# Fitting an antibody to a Nocardia alpha/beta hydrolase

How does an antibody grip a surface that mixes oily side chains and proline rings with charged groups and exposed backbone? Covering the nonpolar parts is favorable, but polar groups that lose their water need new partners. This site on an alpha/beta hydrolase from Nocardia poses that problem for an antibody Fv.

Target sequence: MTDPATPRPHEPDLHLSIFFHGARLDFAACRTAALHFIQEWHAREHEPVTIVPGPTRGLARLPCERLYLEP

Starting heavy and light chains: VH: QVQLVQSGAEVKKPGASVKVSCKAFGYTFTHHIIHWVRQAPGQGLEWVGWIFPKEGETNYAQKFQGRVTMTRDTSISTAYMELSRLRSDDTAVYYCARFNNGLLGLDIWGQGTMVTVSS VL: DIQMTQSPSSVSASVGDRVTIACRASESIYNLLNWYQQRPGKAPQLLIYAASYLQSGVPSRFSGSGSGTDFTLTINSLQPEDFATYYCQQTASDPLTFGGGTKLEIK

Structure prediction before any mutation:
Amino acid sequence: MTDPATPRPHEPDLHLSIFFHGARLDFAACRTAALHFIQEWHAREHEPVTIVPGPTRGLARLPCERLYLEP
Amino acid sequence: QVQLVQSGAEVKKPGASVKVSCKAFGYTFTHHIIHWVRQAPGQGLEWVGWIFPKEGETNYAQKFQGRVTMTRDTSISTAYMELSRLRSDDTAVYYCARFNNGLLGLDIWGQGTMVTVSS
Amino acid sequence: DIQMTQSPSSVSASVGDRVTIACRASESIYNLLNWYQQRPGKAPQLLIYAASYLQSGVPSRFSGSGSGTDFTLTINSLQPEDFATYYCQQTASDPLTFGGGTKLEIK
């Protein structure tokens, strides 16, 4: 609840590492949103997203995370 | 030390129910989902479901819907799994295990509870 | 549901041998695959997480590799305590399904 807006507190957060326009971007997202995001990202033929193990505290949430909860 | 301690073995007749307890030590009980996994004699591991102790939310494998209930008592750091309308093919060791979000895996397991269903 | 297929179902090996166990997922699970070791009469123990990372306290003779659908567990220079059953498990989607197991027996 002071939890920084995870939409699914019962799901693990995944650390996503994205390479975009020559920069590495790192986000946290709940598992459902993260996997849907990866599917859409790969469908657009961008560089693969990396799922990085470890704690996700301190990472910004994936932008528009809630929109990725839907299929 | 972090551990999960389960209740003792049970022998039940078909049609009865069993309730297995799983007490957590050495960590904040409400911060980690508890999974239940069973193993019939000589067989592999079968996922039963999970409970999130903070909110009491659950998710059950389809096979167990309508027969399994997972609950918890946060005041004593204990999770429970109750299985009703027991059949002989429910004979198994039932494990509770803690899900570690950072590892994305079941890092601490209880010792297991043997449930035997026989007439 | 995501099906996990392990092979072989059993293997006989000697102390000092190198053993490789395979696990295949029915769809991509990225690197969201764990390996567990279960000694006879004991609870499973987490061995490897995220396909290739060793859990604390696990000897370096264990290693994991793979991503997507095909994964392997390798044990170099088997020790007497390594004779156990090994399970893979995916954590990409509920239900968190396990492979059927690989029993490693002393030859």

All structures and binding outcomes here are computational estimates, and none has been measured. Numbering runs sequentially along each chain and follows no antibody scheme. Each candidate is compared with the parent, meaning the best design so far.

## 1. Light-chain Asn31

Light-chain Asn31 hydrogen-bonds to the backbone of target Ile51. What follows from changing asparagine 31 to isoleucine?

The candidate scores far below the parent, and no reliable pose emerges. Isoleucine's side chain cannot form hydrogen bonds, so the loss of that link is a plausible cause.

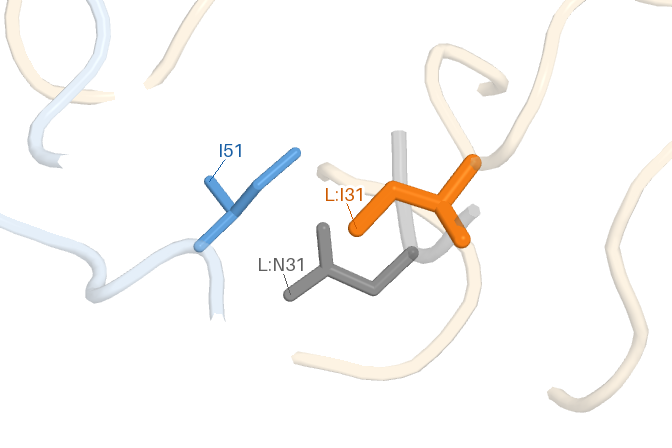
Light-chain asparagine 31 to isoleucine beside target Ile51, with the old side chain gray, the new one orange and the target blue. Throughout, dashed lines are the polar contacts of just the one model drawn; the text counts only contacts that most of the models share.

## 2. Light-chain Tyr30 and Ala92

Light-chain Tyr30 rests against target Leu35, Ile38 and Ile51, while the backbone of light-chain Ala92 hydrogen-bonds to target Arg31. What happens on changing tyrosine 30 to valine and alanine 92 to glutamine?

The pair is predicted to destabilize the complex greatly, leaving its geometry uncertain. Valine may be too short to span the nonpolar patch, or glutamine may crowd its neighbors. The two effects cannot be separated here.

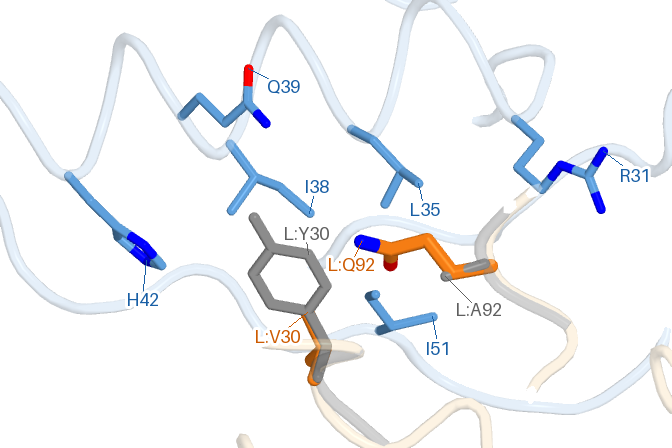
Light-chain tyrosine 30 to valine and alanine 92 to glutamine, overlaid on the parent's pose near target Arg31, Leu35, Ile38 and Ile51.

## 3. Heavy-chain Gly102

Heavy-chain Gly102 shares a backbone hydrogen bond with target Gly54. How does changing glycine 102 to aspartate turn out?

This candidate scores above the parent and replaces it. The backbone bond remains, and aspartate lies against target Gly54 and Pro55. Elsewhere, light-chain Leu32 reaches target Leu35, while heavy-chain Asn101 leaves target Pro12. The added contact with the target loop probably contributes to the gain.

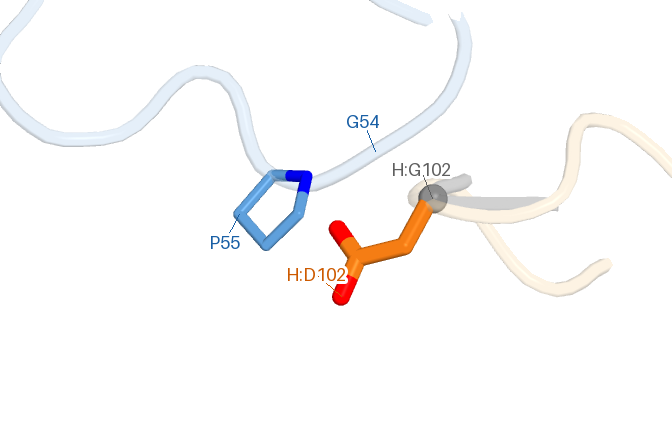
Heavy-chain glycine 102 to aspartate beside target Gly54 and Pro55.

## 4. Heavy-chain Phe52

The ring of heavy-chain Phe52 touches target Pro9 and His10. What does changing phenylalanine 52 to leucine do?

The change is predicted to be harmless but brings no gain, so the parent stays. Leucine keeps only the His10 contact. Heavy-chain Glu57 also loses its hydrogen bond to His10, and light-chain Leu32 parts from target Leu35. Leucine seems to supply enough nonpolar bulk despite these losses.

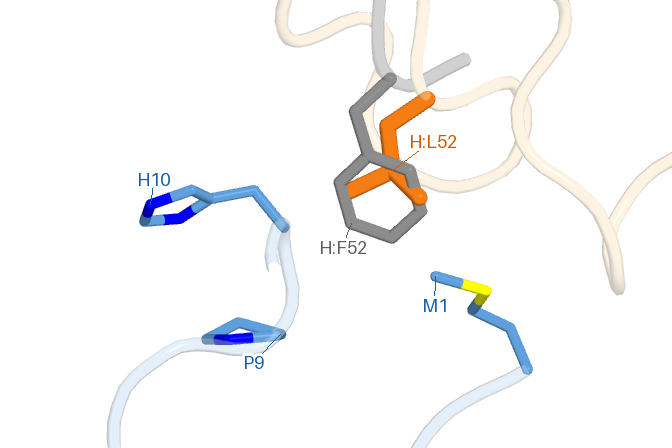
Heavy-chain phenylalanine 52 to leucine near target Met1, Pro9 and His10.

## 5. Heavy-chain Glu57

Heavy-chain Glu57 both touches and hydrogen-bonds to target His10. What comes of reversing its charge by changing glutamate 57 to lysine?

Lysine is predicted to stabilize the complex and is carried forward. It still touches His10 but makes no hydrogen bond, so the contacts do not explain the gain. A positive charge may better suit a target segment that includes Glu11 and Asp13.

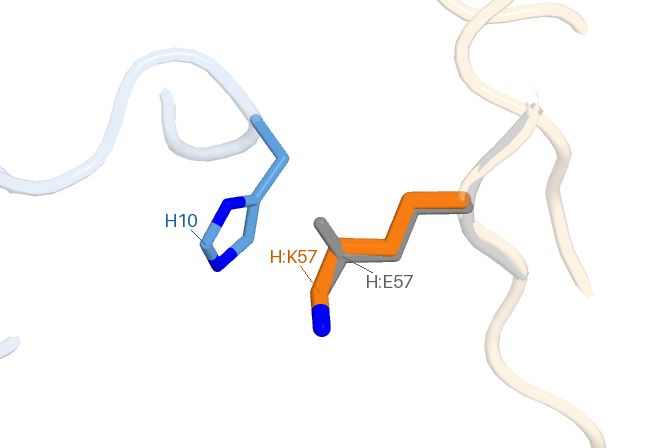
Heavy-chain glutamate 57 to lysine beside target His10.

## 6. Light-chain Asp94

Light-chain Asp94 forms a salt bridge with target Arg31. What is the effect of changing aspartate 94 to glycine?

The result scores below the parent. Glycine hardly reaches Arg31, and the backbone bond from light-chain Ala92 to that arginine disappears too. The carboxylate probably helps position Arg31 as well as pairing with its charge.

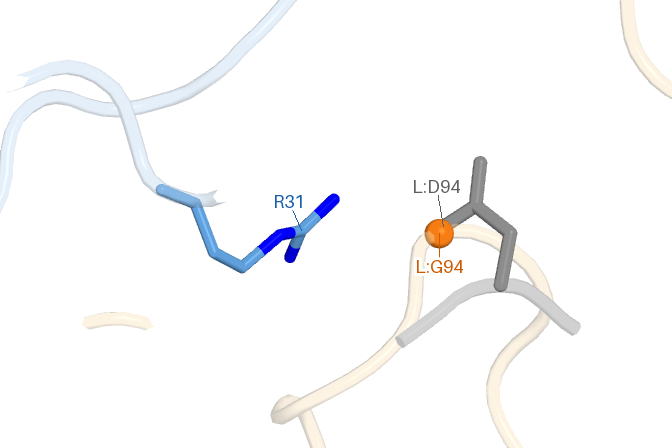
Light-chain aspartate 94 to glycine beside target Arg31.

## 7. Heavy-chain Asp102

Heavy-chain Asp102 lies against target Gly54 and Pro55 and shares a backbone bond with Gly54. How does changing aspartate 102 to histidine fare?

Histidine is predicted to be very harmful. It keeps all those contacts, so they cannot account for the drop. With target Arg57 nearby, a small acid may fit better than a larger, mostly neutral ring.

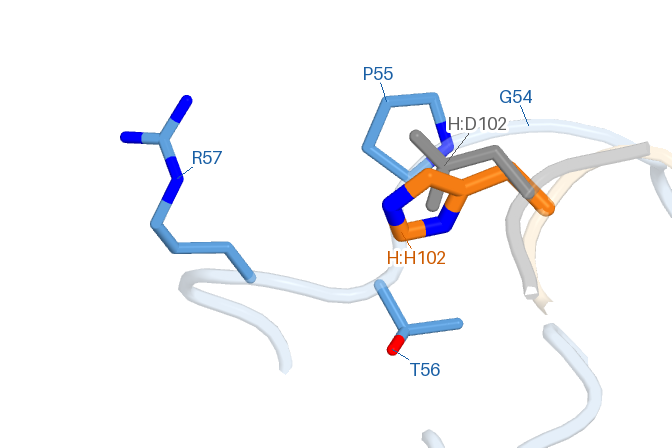
Heavy-chain aspartate 102 to histidine near target Gly54, Pro55, Thr56 and Arg57.

## 8. Light-chain Asn31

The parent's light-chain Asn31 hydrogen-bonds to the backbone of target Ile51. What happens on changing asparagine 31 to aspartate, which has nearly the same shape?

This change is predicted to destabilize the complex. Aspartate makes no lasting contact with the target. Like isoleucine, it lacks asparagine's side-chain NH2 group, which suggests that this position needs a hydrogen-bond donor.

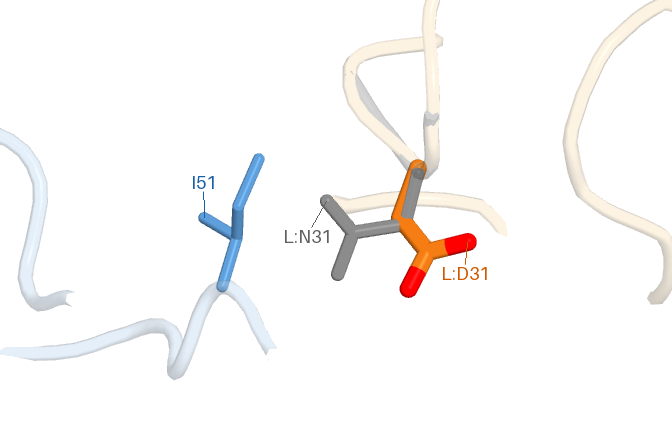
Light-chain asparagine 31 to aspartate beside target Ile51.

## 9. Heavy-chain Phe99

Heavy-chain Phe99 sits against target Pro12. Where does changing phenylalanine 99 to leucine leave the design?

It scores below the parent, although leucine still touches Pro12. Flat aromatic faces often pair well with proline rings, and a branched aliphatic side chain may make a poorer version of the same contact.

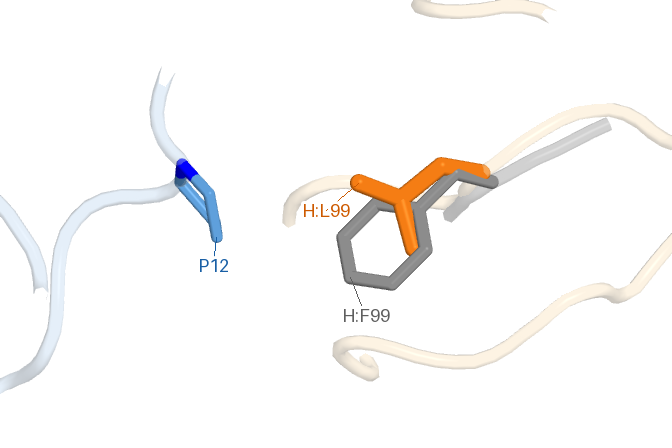
Heavy-chain phenylalanine 99 to leucine beside target Pro12.

## 10. Heavy-chain Phe52

Heavy-chain Phe52 still covers target Pro9 and His10. What results from changing phenylalanine 52 to valine?

Valine is predicted to be harmful. It keeps His10 and loses Pro9, but so does the harmless leucine, so that loss alone is no explanation. Valine's shorter reach may matter, though the two candidates also differ at heavy-chain position 57.

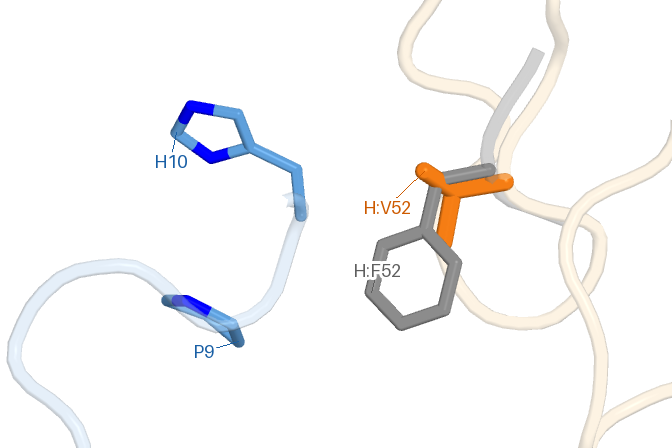
Heavy-chain phenylalanine 52 to valine beside target Pro9 and His10.

## 11. Heavy-chain Asp102

Heavy-chain Asp102 contacts target Gly54 and Pro55, with a backbone bond to the former. What does changing aspartate 102 to tyrosine bring?

The candidate scores far below the parent, even with those contacts intact. As with histidine, the likely cost is added bulk, the loss of negative charge near target Arg57, or both.

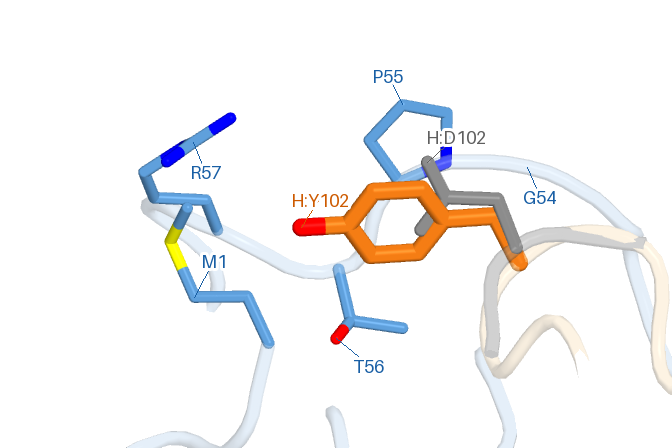
Heavy-chain aspartate 102 to tyrosine near target Met1, Gly54, Pro55 and Arg57.

## 12. Light-chain Ala92

Light-chain Ala92 hydrogen-bonds to target Arg31 through its backbone. How does the complex respond to changing alanine 92 to leucine?

Leucine is predicted to destabilize it severely. The backbone bond survives and leucine reaches target Leu35, but light-chain Tyr30 loses its own contact with Leu35. The larger side chain appears to displace a better-placed neighbor.

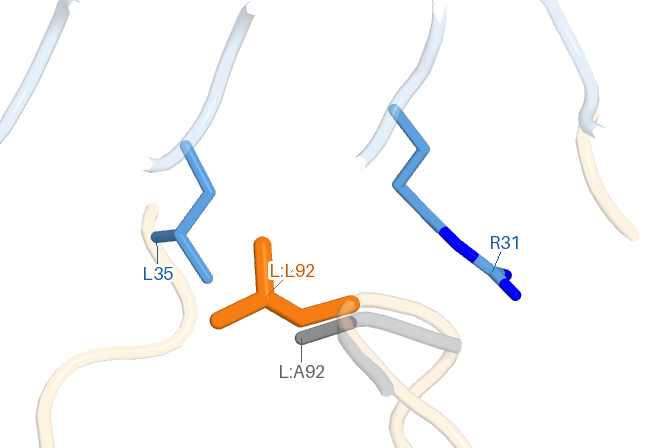
Light-chain alanine 92 to leucine beside target Arg31 and Leu35.

## 13. Heavy-chain Asp102 and light-chain Asp94

Heavy-chain Asp102 meets target Gly54 and Pro55, and light-chain Asp94 pairs with target Arg31. What follows from changing aspartate 102 to serine and aspartate 94 to glutamine?

Together they are predicted to be very harmful, and the antibody cannot be placed reliably on the target. Both changes remove a negative charge near a target arginine, which may explain the drop, but the share of each is unknown.

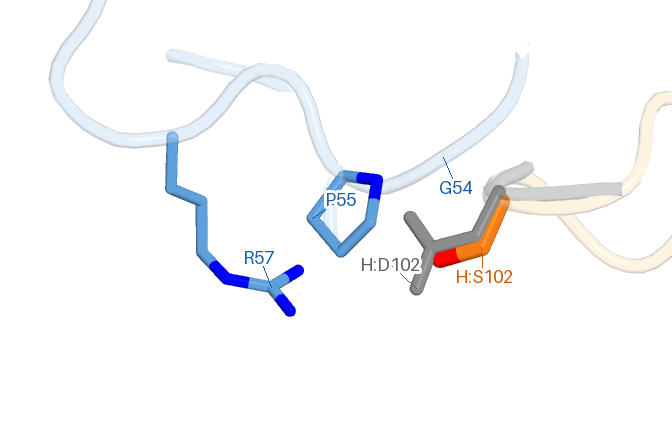
Heavy-chain aspartate 102 to serine, overlaid on the parent's pose near target Gly54, Pro55 and Arg57.

## 14. Heavy-chain Leu104 and light-chain Thr91

Heavy-chain Leu104 touches target Pro12 and Leu14, while the backbone of light-chain Thr91 bonds to target Arg31. What about changing leucine 104 to valine and threonine 91 to glutamate?

This combination scores below the parent. Valine retains only Leu14, and glutamate keeps the backbone bond. Heavy-chain Asn101 picks up target Pro12 and a hydrogen bond to the backbone of target Asp13. Looser packing or a poorly accommodated charge could be responsible.

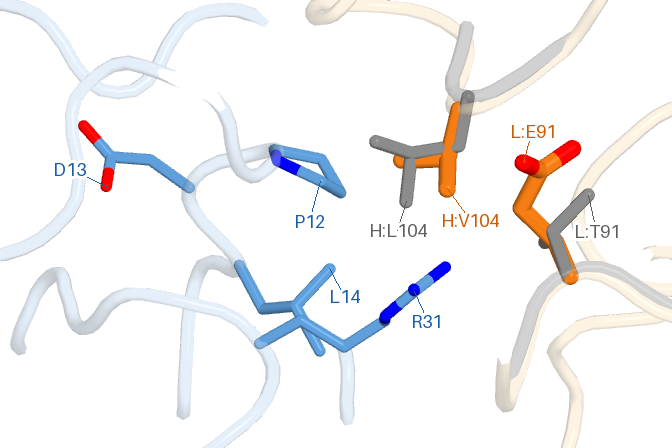
Heavy-chain leucine 104 to valine and light-chain threonine 91 to glutamate, with target Pro12, Asp13, Leu14 and Arg31.

## 15. Light-chain Tyr53 and Thr91

Light-chain Tyr53 rests on target Pro53, and light-chain Thr91 makes its backbone bond to target Arg31. How does changing tyrosine 53 to serine and threonine 91 to isoleucine turn out?

The pair is predicted to be helpful, and both changes enter the parent. Isoleucine keeps the backbone bond, while serine only grazes Pro53. Light-chain Tyr49 also leaves Pro53, and heavy-chain Asp102 loses its bond and packing with target Gly54. These losses do not explain a gain, and this candidate alone cannot assign it to either change.

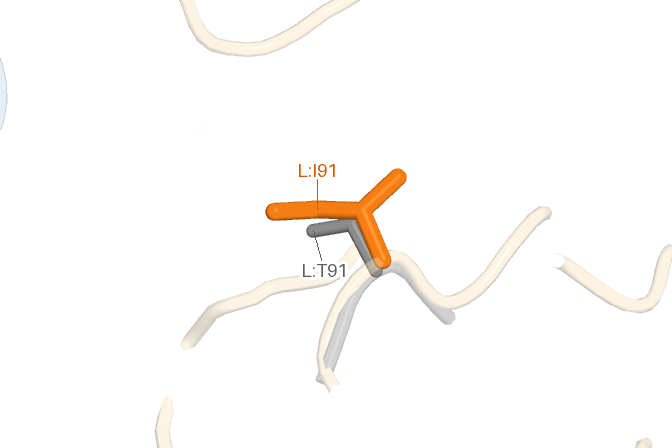
Light-chain threonine 91 to isoleucine, with no target residue near enough to be drawn.

## 16. Heavy-chain Lys57 and light-chain Ser93

Heavy-chain Lys57 lies against target His10, and light-chain Ser93 just brushes target Arg31. What happens on changing lysine 57 to glutamate and serine 93 to aspartate?

The two are predicted to destabilize the complex. Glutamate touches His10 and regains its hydrogen bond, while aspartate remains at the fringe of Arg31. The outcome fits the earlier preference for lysine, though the new aspartate may also contribute.

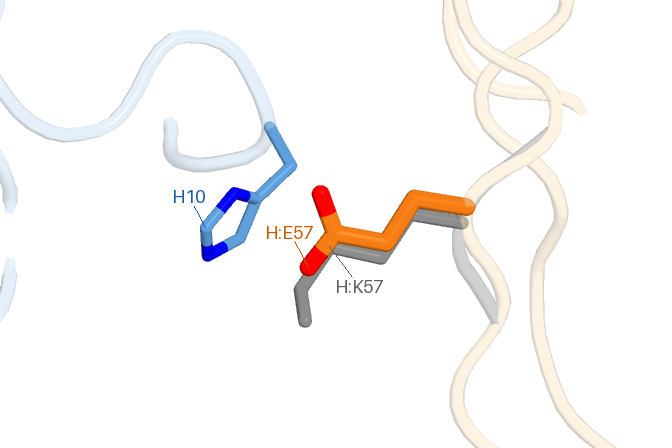
Heavy-chain lysine 57 to glutamate beside target His10.

## 17. Heavy-chain Trp50

Heavy-chain Trp50 presses against target His10. What is the effect of changing tryptophan 50 to proline?

This candidate scores far below the parent and yields no dependable pose. Proline removes a broad aromatic surface and a backbone NH group, so it may both uncover His10 and distort the antibody's own strand.

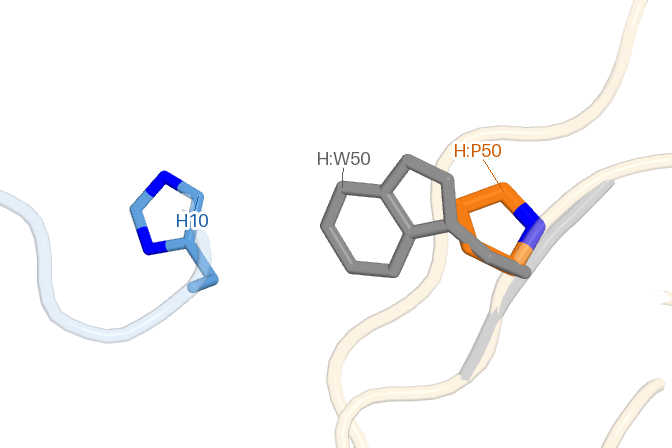
Heavy-chain tryptophan 50 to proline, overlaid on the parent's pose beside target His10.

## 18. Light-chain Ser53

Light-chain Ser53 makes only glancing contact with target Pro53. What comes of changing serine 53 to tyrosine while keeping light-chain Ile91?

The candidate scores above the parent and takes its place. Tyrosine again covers Pro53, which probably helps. Heavy-chain Asn101 gains contact with target Thr2 and Asp13, including a bond to the Asp13 backbone, while heavy-chain Asp102 loses a salt bridge to target Arg57.

This design differs from candidate 5 only by light-chain Ile91, so the gain in candidate 15 can be traced to isoleucine. It may act by improving packing within the antibody.

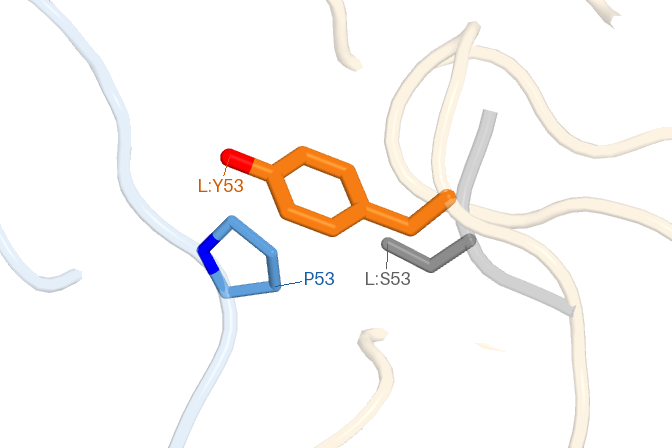
Light-chain serine 53 to tyrosine beside target Pro53.

## The resulting design

Candidate 18 is the best overall. It scores far above the start, and its interface is predicted with confidence. It carries heavy-chain glutamate 57 to lysine, heavy-chain glycine 102 to aspartate and light-chain threonine 91 to isoleucine. In this model, heavy-chain Asp102 hydrogen-bonds to the backbones of target Met1 and Gly54.

Final sequences: VH: QVQLVQSGAEVKKPGASVKVSCKAFGYTFTHHIIHWVRQAPGQGLEWVGWIFPKEGKTNYAQKFQGRVTMTRDTSISTAYMELSRLRSDDTAVYYCARFNNDLLGLDIWGQGTMVTVSS VL: DIQMTQSPSSVSASVGDRVTIACRASESIYNLLNWYQQRPGKAPQLLIYAASYLQSGVPSRFSGSGSGTDFTLTINSLQPEDFATYYCQQIASDPLTFGGGTKLEIK

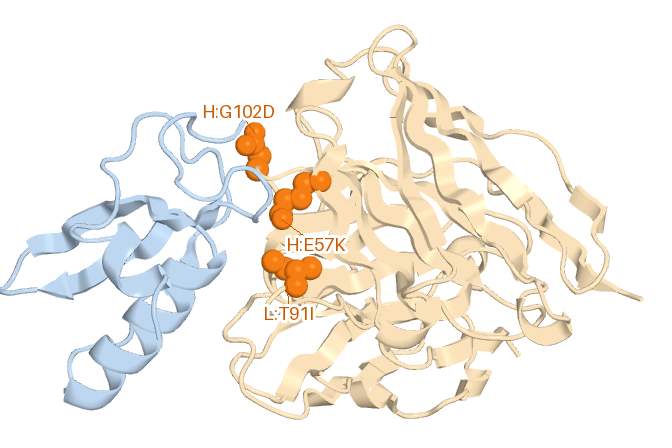
The whole final complex, with the target pale blue, the antibody pale orange and side chains that differ from the start as orange spheres.

## What this target wants from a binder

On the heavy chain, the predictions favor broad nonpolar side chains along the target stretch from Pro9 to Leu14: tryptophan at 50, phenylalanine or leucine at 52, phenylalanine at 99 and, less certainly, leucine at 104. They prefer lysine to glutamate at 57, and aspartate at 102 against target Gly54 and Pro55.

On the light chain, they favor asparagine at 31 to bond with the backbone of target Ile51, tyrosine at 53 over target Pro53, and probably tyrosine at 30 across target Leu35, Ile38 and Ile51. The loop that holds target Arg31 does best with nonpolar isoleucine at 91, small alanine at 92 and acidic aspartate at 94.

The predictions argue against rings at heavy-chain 102, proline at heavy-chain 50, valine at heavy-chain 52 and bulk at light-chain 92. They also disfavor removing the hydrogen-bond donor at light-chain 31 or the salt bridge to target Arg31.